# Mutating an antibody Fv against a Segatella DUF3244 protein

The target was a DUF3244 domain-containing protein from Segatella, possibly just one domain of it.

Target sequence: MRMPSITRVSADYENGLITVDVKGYTGGVQVFVSDPQGNVVGYTISSVTNNGIVTLNLGSLSEGDYTLNIVLDSATYYGQFDA

Starting Fv, with the heavy and light chains each numbered sequentially: VH: EVQLVQSGPELKKPGASVKVSCKASGYIFTNSFLNWVRQAPGQGLEWMGWILVIVDLATYADDFKGRFVFSLDTSVSTAYLQISSLKAEDTAVYYCERGFTVDNWGQGTLVTVSS VL: DIQVTQSPSSLSASVGDRVTITCITSTDVEDPVNWYQQKPGKVPKLLISGDSNKKPGVPSRFSGSGSGTDFTLTISSLQPEDVATYYCLQLRHLPFTFGQGTKVEIK

Predicted structure:
Amino acid sequence: MRMPSITRVSADYENGLITVDVKGYTGGVQVFVSDPQGNVVGYTISSVTNNGIVTLNLGSLSEGDYTLNIVLDSATYYGQFDA
Amino acid sequence: EVQLVQSGPELKKPGASVKVSCKASGYIFTNSFLNWVRQAPGQGLEWMGWILVIVDLATYADDFKGRFVFSLDTSVSTAYLQISSLKAEDTAVYYCERGFTVDNWGQGTLVTVSS
Amino acid sequence: DIQVTQSPSSLSASVGDRVTITCITSTDVEDPVNWYQQKPGKVPKLLISGDSNKKPGVPSRFSGSGSGTDFTLTISSLQPEDVATYYCLQLRHLPFTFGQGTKVEIK
């Protein structure tokens, strides 16, 4: 029996770099980060086929709580990280 | 300090077009996105879509694909909602709103479509 | 599109009462919902972003909770200034969808 493909998204932040791992999905991927004031401080658009890695280099960030947004064709994933 | 100031109320006949403006100040306009939200009289809130300002990329909810167009003029930090072929059911207050983690709403623009 | 059903549609309660508003989504939206307050004649106001992140100036009597398909806004002790319509917004699946609203009144 063949299991249906399940979209899985995970992300990591380390030293100014966001790494997004997308599994079980083919399509466009937008990744952007908002600062505590709602300003977009990083944005990238890419695509993946079946599985893929999308990176966003934010460089040095001011201290604060940031929001990571990952937008797929039919779903959006959110996360917060502290810089 | 952050302000979203919308254009004034509009009274239109069916079949006409309208263009609502939303002028932003107090933040870097190009480092953001704006939502458009509709509220028909006596009704709830309805997400119409958003526009990512830095790349001028609009996404529309299904019910708003077609006659509704989001656009920008970054030289004056202004977003626009254009509605063509107006119908009576388009009568509503239209809000521009910034982000999902901050509380910045325009004052709303009432568009009335009446024979 | 994800259906978001708020309950109740309206309620009337006394000052000091505990008020609970629920938001049920038709599909698991793993991520938290946002809660908005709209006082009569006013623009909406973001109360809680995500699970329970209250925005500046939001009274401590407001709290949000929930996961999966069931989300709750609680007002622990209703005050006269809390008369408003409350909306939840799911932000997991495009298009984003609001609940139909819950109107809160004082008896």
């Amino acid at each position: 029996m063949r299991m249906p493909s399940i979209t899985r998204v995970s992300a990591d932040y380390e030293n100014g770099l966001i790494t997004v791992d997308v599994k079980g999905y083919t399509g466009g991927v937008q990744v952007f980060v908002s600062d505590p004031q709602g300003n977009v401080v990083g944005y990238t658009i890419s695509s993946v086929t079946n599985n893929g890695i999308v990176t966003l280099n934010l460089g040095s960030l001011s201290e604060g709580d940031y929001t990571l947004n990952i937008v797929l064709d039919s779903a959006t994933y959110y996360g917060q990280f502290d810089a | 300090e952050v302000q979203l100031v919308q254009s004034g109320p509009e009274l239109k006949k069916p079949g006409a077009s309208v263009k609502v403006s939303c002028k932003a100040s107090g933040y870097i306009f190009t480092n953001s996105f704006l939502n458009w939200v509709r509220q028909a009289p006596g009704q709830g809130l309805e997400w119409m879509g958003w526009i990512l300002v830095i790349v001028d990329l609009a996404t529309y909810a299904d019910d708003f694909k077609g006659r509704f167009v989001f656009s920008l003029d970054t030289s004056v930090s202004t977003a626009y909602l254009q509605i063509s072929s107006l119908k009576a059911e388009d009568t509503a207050v239209y809000y521009c709103e910034r982000g999902f983690t901050v509380d910045n709403w325009g004052q709303g623009t009432l568009v009335t479509v009446s024979s | 599109d994800i259906q978001v059903t708020q309950s109740p549609s309206s309620l009337s309660a006394s000052v000091g009462d505990r008020v609970t508003i629920t938001c049920i989504t038709s599909t698991d939206v793993e991520d938290p919902v946002n809660w908005y307050q709209q006082k009569p004649g006013k623009v909406p106001k973001l109360l809680i972003s995500g699970d329970s992140n209250k925005k500046p100036g939001v009274p401590s009597r407001f709290s949000g909770s929930g996961s999966g398909t069931d989300f709750t806004l609680t007002i622990s002790s209703l005050q006269p200034e809390d008369v408003a319509t409350y909306y939840c917004l799911q932000l997991r699946h495009l298009p984003f969808t609001f609940g139909q609203g819950t109107k809160v009144e004082i008896k």

Every structure and outcome here reflects a computed view of the interface, and none was measured in a lab.

## The heavy chain's CDR-H3 and CDR-H1

The first candidate carried heavy Thr101Val, at a CDR-H3 position that only grazed the target's Thr67. In terms of predicted binding, the mutation left the binder on par with the incumbent, the starting design, which stayed in place. Valine keeps threonine's shape without the hydroxyl, so that group may have mattered little, but the candidate's pose was too uncertain to read contacts from.

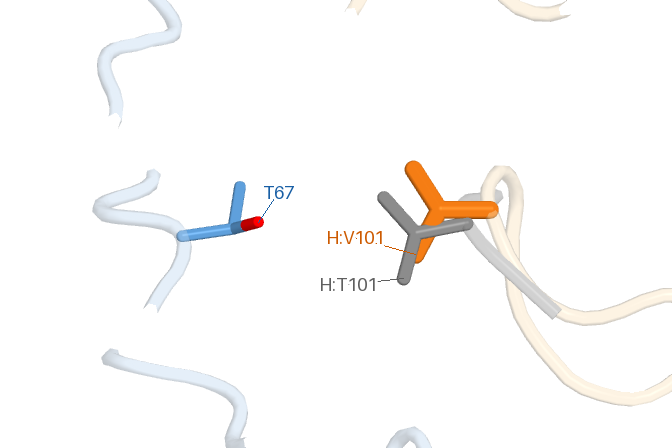
Heavy Thr101Val near the target's Thr67, with the old side chain in gray, the new one in orange and the target in blue. These views use one predicted model apiece and draw its polar contacts as dashes; the discussion ignores those that don't recur across predictions.

Next came heavy Arg98His, also in CDR-H3. The arginine lay against the target's Gly38 and hydrogen-bonded to Asn39 and the backbone of Gln37. The mutation hurt predicted binding and was dropped. No reliable pose emerged, though histidine, shorter and usually uncharged, plausibly could not reach the same partners in that target loop.

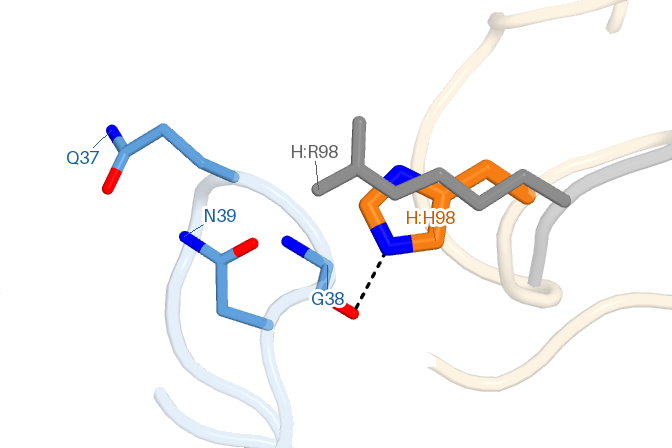
Heavy Arg98His with the target's Gln37, Gly38 and Asn39.

Heavy Phe33, in CDR-H1, rested against the target's Phe32. With Phe33Tyr swapped in, the candidate ended up a weaker binder in the prediction and was set aside. Its placement was uncertain, so the cause is a guess: the added hydroxyl may have been crowded or lacked a partner in a greasy spot.

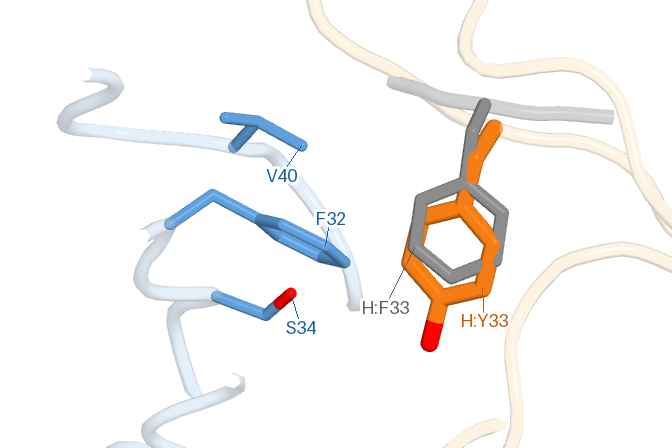
Heavy Phe33Tyr with the target's Phe32, Ser34 and Val40.

## CDR-L3 along the target's Thr76 to Tyr78

Light Phe96Leu shrank a side chain that leaned on the target's Thr76. Under this mutation, the computed affinity hardly moved, and the incumbent stayed. Leucine only brushed Thr76, suggesting that close contact from the ring was not essential.

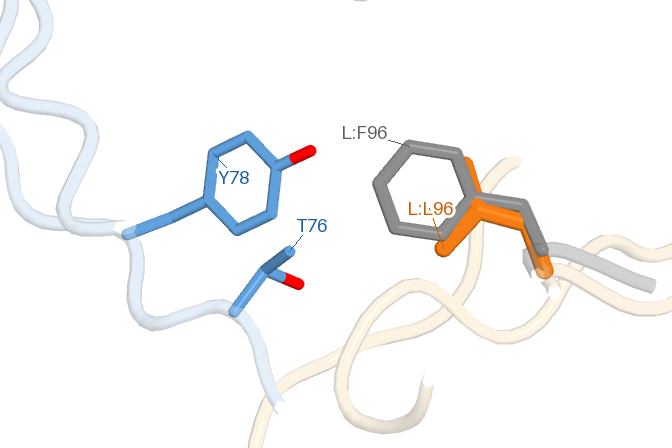
Light Phe96Leu with the target's Thr76 and Tyr78.

Light Arg92Met altered a residue that lay against the target's Tyr77 and shared a backbone-to-backbone hydrogen bond with Thr76. Predicted binding went down, and the mutation was discarded. The candidate had no trustworthy pose. Methionine could in principle make the same backbone bond, which hints that arginine's charged tip contributed something, perhaps against the tyrosine ring.

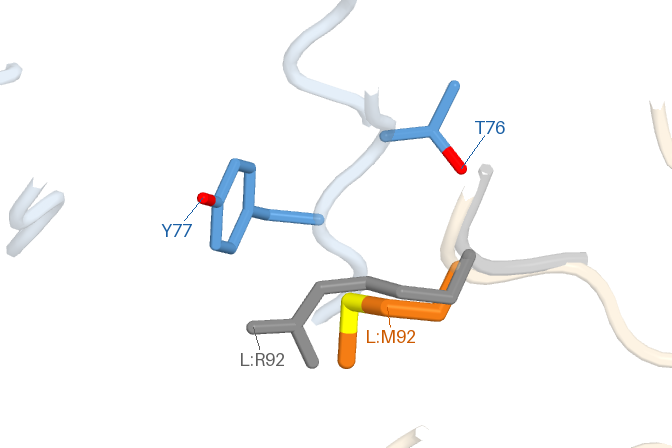
Light Arg92Met with the target's Thr76 and Tyr77.

Next door, light Leu91 touched the target's Tyr78 and hydrogen-bonded to it through the backbone. For binding the target, Leu91Arg was predicted to be superior, and this candidate became the incumbent. Arginine kept the contact with Tyr78, while its backbone bond went to Thr76 and light Pro32 picked up one to Tyr78. Heavy Leu52 also shifted from the target's Tyr43 to Phe32. A long side chain that can lie along an aromatic ring and still offer a polar tip may have seated the whole Fv better.

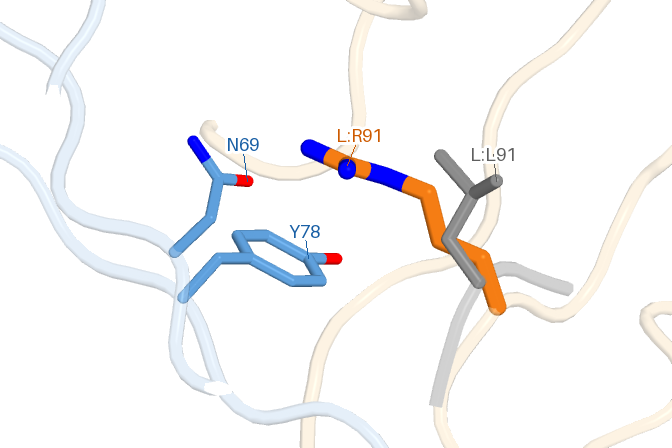
Light Leu91Arg with the target's Asn69 and Tyr78.

## CDR-H2 on the target's sheet

Heavy Ile54Phe enlarged a CDR-H2 residue that touched the target's Tyr43. It helped predicted binding by a wide margin and was carried forward alongside light Arg91. The new ring kept Tyr43 and also reached the target's Phe32 and Val40. Around it, heavy Trp50 gained contact with the target's Thr76, heavy Val55 with Ile45, and heavy Leu57 with Gln30. Phenylalanine probably covered this exposed hydrophobic patch more fully than isoleucine, letting the rest of the loop settle onto the strands.

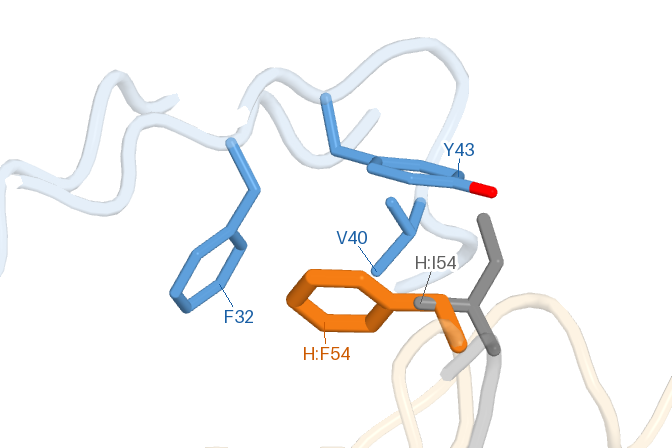
Heavy Ile54Phe with the target's Phe32, Val40 and Tyr43.

## Around the rim

Light Pro32, in CDR-L1, made a backbone hydrogen bond to the target's Tyr78. With Pro32Ile swapped in, the candidate was expected to bind much like the incumbent, so proline stayed. Isoleucine traded the bond for packing against Tyr78, and light Arg92 gained a backbone bond to the target's Thr76. Light Asp31 lost touch with Tyr78, as did heavy Trp50 with the target's Phe32. The gains and losses seemingly canceled.

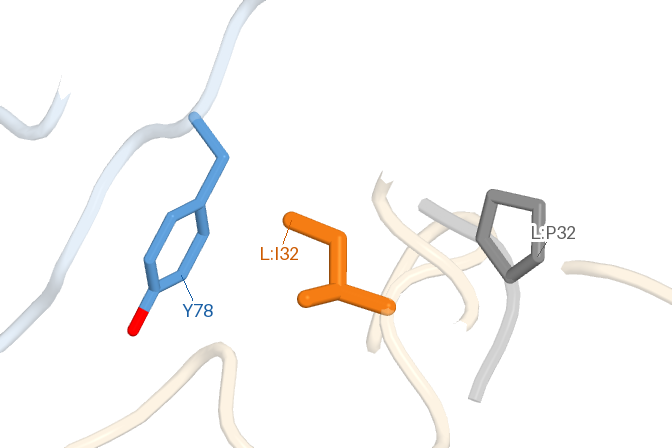
Light Pro32Ile with the target's Tyr78.

In the incumbent, heavy Val102 of CDR-H3 only skimmed the target's Pro36, Gln37 and Gly38. Under Val102Thr, modelled affinity held about level, and the mutation was not kept. Threonine still skimmed Gln37 and Gly38, while heavy Trp50 lost its contact with the target's Phe32. So light a touch probably made little distinction between a methyl and a hydroxyl.

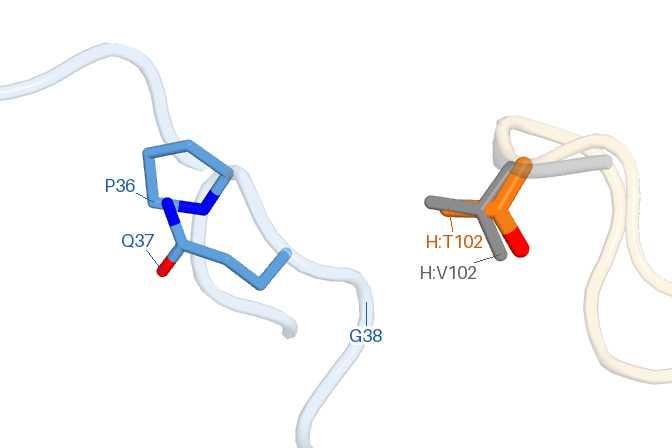
Heavy Val102Thr with the target's Pro36, Gln37 and Gly38.

Light Asp51Ser changed a CDR-L2 residue that hydrogen-bonded to the target's Thr67 and Gln80 and sat against Tyr78 and Gln80. Predicted binding stayed put, and so did the incumbent. Serine made no consistent contact with the target. Light Asp31 and Pro32 gave up their earlier interactions with Tyr78, but Pro32 now nestled against it, and light Arg91 and Arg92 gained backbone bonds to Tyr78 and Thr76, respectively. That rearrangement may have compensated, or the aspartate's exposed bonds may have been worth little.

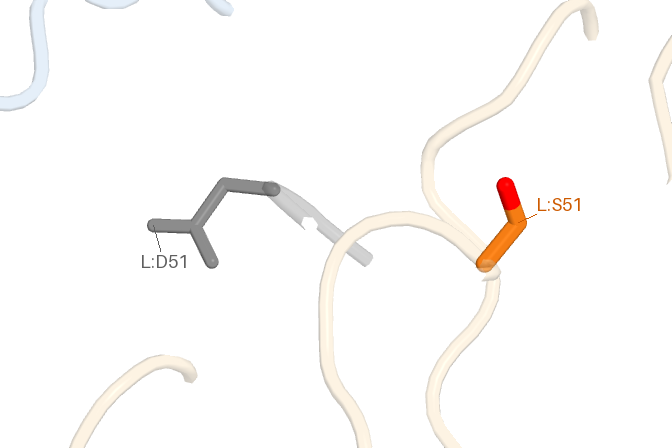
Light Asp51Ser, with the old binder laid onto the new pose and no target residue close enough to draw.

Heavy Tyr27Arg put a charge in CDR-H1, where the tyrosine made only glancing contact with the target's Asn39. In predicted binding the candidate was inferior to the incumbent, and it was dropped. Arginine touched Asn39 just as faintly. Light Asn53 gained a hydrogen bond to the target's Gln80, but heavy Arg98 lost its bond to Asn39 and heavy Leu57 left the target's Gln30. The damage was perhaps indirect, since an aromatic residue here often supports the shape of CDR-H1.

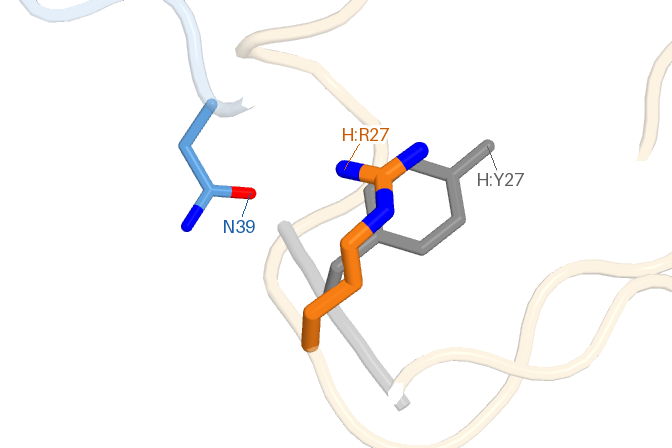
Heavy Tyr27Arg with the target's Asn39.

## Where CDR-L3 meets the heavy chain loops

Light Leu94Phe changed a CDR-L3 residue that rested on the target's Ser74 and Thr76, with a backbone-to-backbone hydrogen bond to Ser74. The mutation helped computed binding, and the candidate took over as incumbent. Phenylalanine preserved those interactions and extended to the target's Val71 and Ala75. Elsewhere, light Asn53 bonded to the target's Gln80, and heavy Trp50 lost contact with the target's Phe32. The broader ring likely buried more of the turn between Val71 and Thr76 without disturbing the backbone pairing.

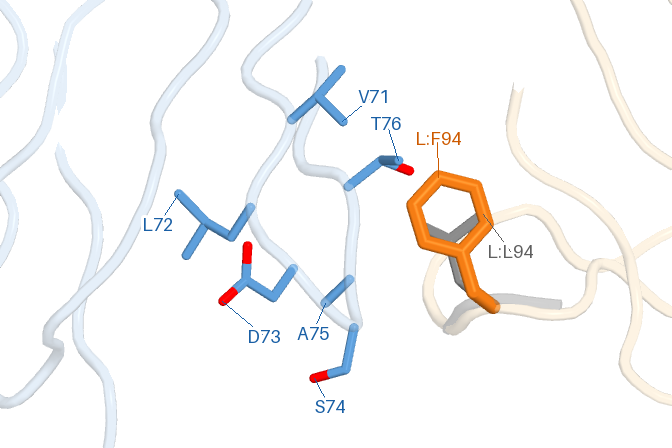
Light Leu94Phe with the target's stretch from Val71 to Thr76.

Heavy Phe33 still lay against the target's Phe32. With Phe33Leu swapped in, the candidate was predicted to bind about as well as the incumbent, which was retained. Leucine held the Phe32 contact, although heavy Arg98 and Val102 lost their hold on the target's Gly38. Read with the earlier tyrosine, this suggested that the site needed a nonpolar side chain more than an aromatic one.

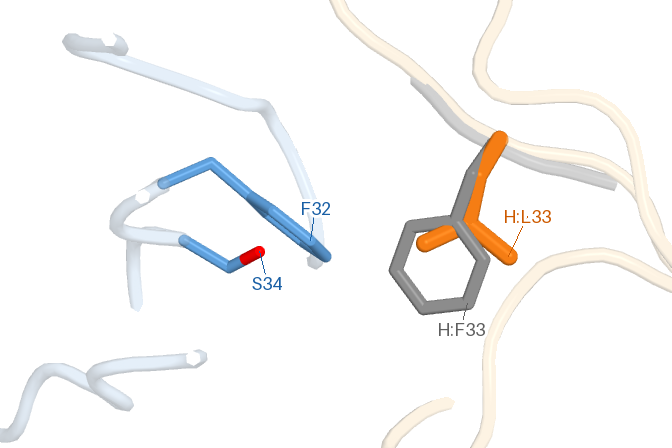
Heavy Phe33Leu with the target's Phe32 and Ser34.

By now light Arg91 hydrogen-bonded to the target's Asn69, besides lying on Tyr78 and making its backbone bond to Thr76. Under Arg91Gln, predicted affinity moved downward, so arginine stayed. Glutamine kept only the backbone bond. Heavy Val102 also came away from the target's Gln37 and Gly38, and light Asn53 from Gln80. Since both leucine and glutamine trailed arginine, neither greasiness nor polarity alone seemed enough, and reach or charge probably counted.

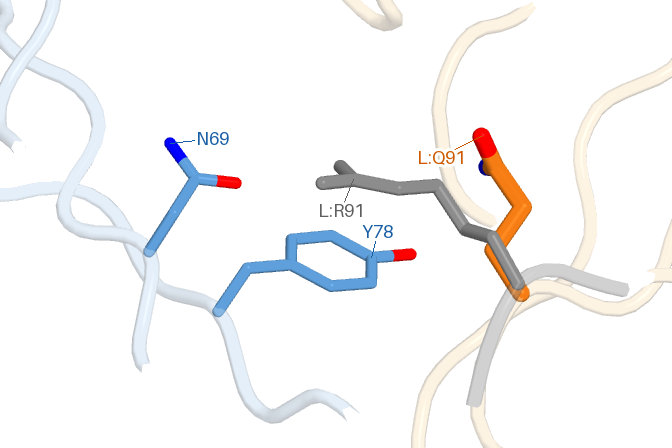
Light Arg91Gln with the target's Asn69 and Tyr78.

Heavy Phe54Ile restored the original residue where the ring spanned the target's Phe32, Val40 and Tyr43. Modelled binding went down, and phenylalanine was kept. Isoleucine touched Val40 and Tyr43 but missed Phe32. Heavy Trp50 moved from the target's Thr76 back to Phe32, and heavy Val55 lost the target's Ile45. This supported the idea that the ring both filled the patch and positioned its neighbors.

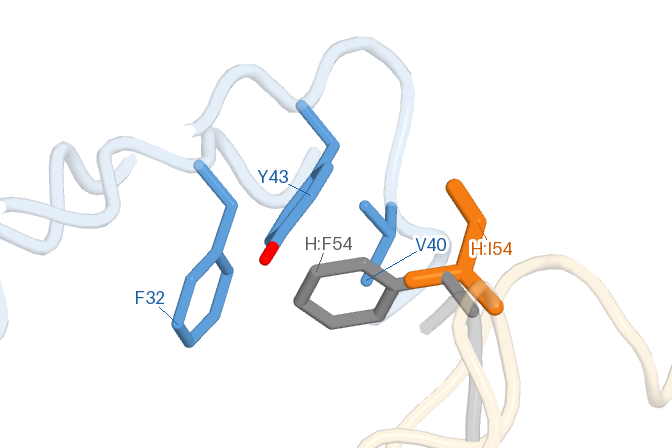
Heavy Phe54Ile with the target's Phe32, Val40 and Tyr43.

Light Phe96Trp enlarged the ring resting on the target's Thr76. The candidate was predicted to be inferior to the incumbent and was not adopted. Tryptophan kept the contact and even added a hydrogen bond to Thr76. However, heavy Trp50 shifted from Thr76 to the target's Phe32, heavy Arg98 lost its bond to the target's Gly38 backbone, and light Asn53 lost its bond to Gln80. Given that leucine had been tolerated here, the likely problem was bulk at the junction of the heavy and light chains.

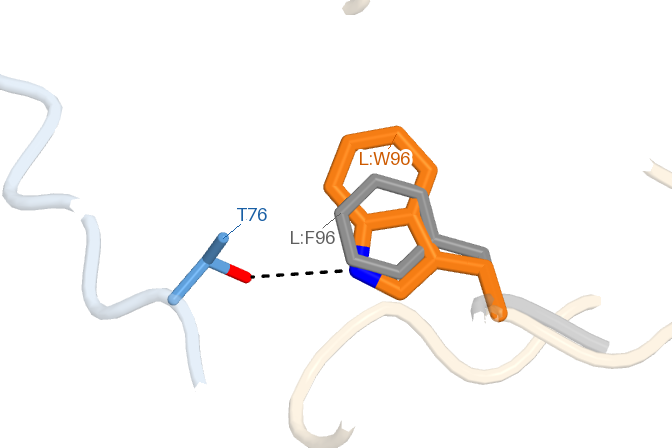
Light Phe96Trp with the target's Thr76.

## What the target wants

The best design combined light Leu91Arg, heavy Ile54Phe and light Leu94Phe. It was predicted to bind far better than the starting Fv, with a confidently modelled interface.

Final sequence: VH: EVQLVQSGPELKKPGASVKVSCKASGYIFTNSFLNWVRQAPGQGLEWMGWILVFVDLATYADDFKGRFVFSLDTSVSTAYLQISSLKAEDTAVYYCERGFTVDNWGQGTLVTVSS VL: DIQVTQSPSSLSASVGDRVTITCITSTDVEDPVNWYQQKPGKVPKLLISGDSNKKPGVPSRFSGSGSGTDFTLTISSLQPEDVATYYCLQRRHFPFTFGQGTKVEIK

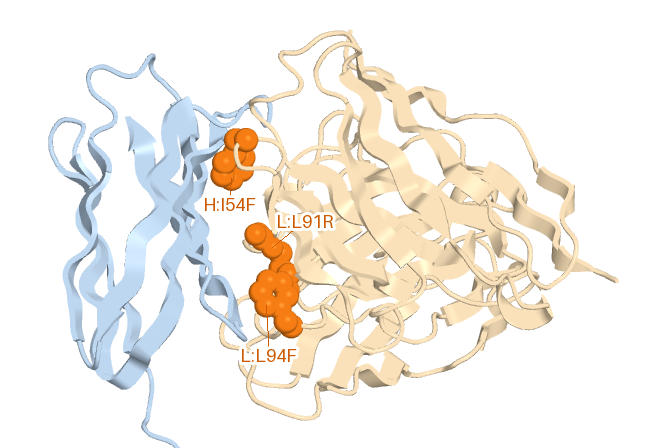
The whole final complex, with the target in pale blue, the binder in pale orange and the side chains that differ from the start as orange spheres.

The predictions favored broad aromatic rings at heavy 54, over the target's Phe32, Val40 and Tyr43, and at light 94, over Val71 and Ser74 to Thr76. They favored arginine at light 91 by the target's Asn69 and Tyr78, at light 92 by Tyr77, and at heavy 98 by the Gln37 to Asn39 loop. Backbone hydrogen bonds from CDR-L3 to the target's Ser74 and Thr76, and from heavy Asn31 to Val40, were present in both the starting and final models.

Heavy 33 and light 96 appeared to want a moderate nonpolar side chain, either phenylalanine or leucine, while heavy 101 and 102 and light 32 and 51 tolerated the substitutions tried without gaining from them. The predictions argued against a hydroxyl on the ring at heavy 33, tryptophan at light 96, arginine in place of heavy Tyr27, and trading the interface arginines for shorter or neutral residues.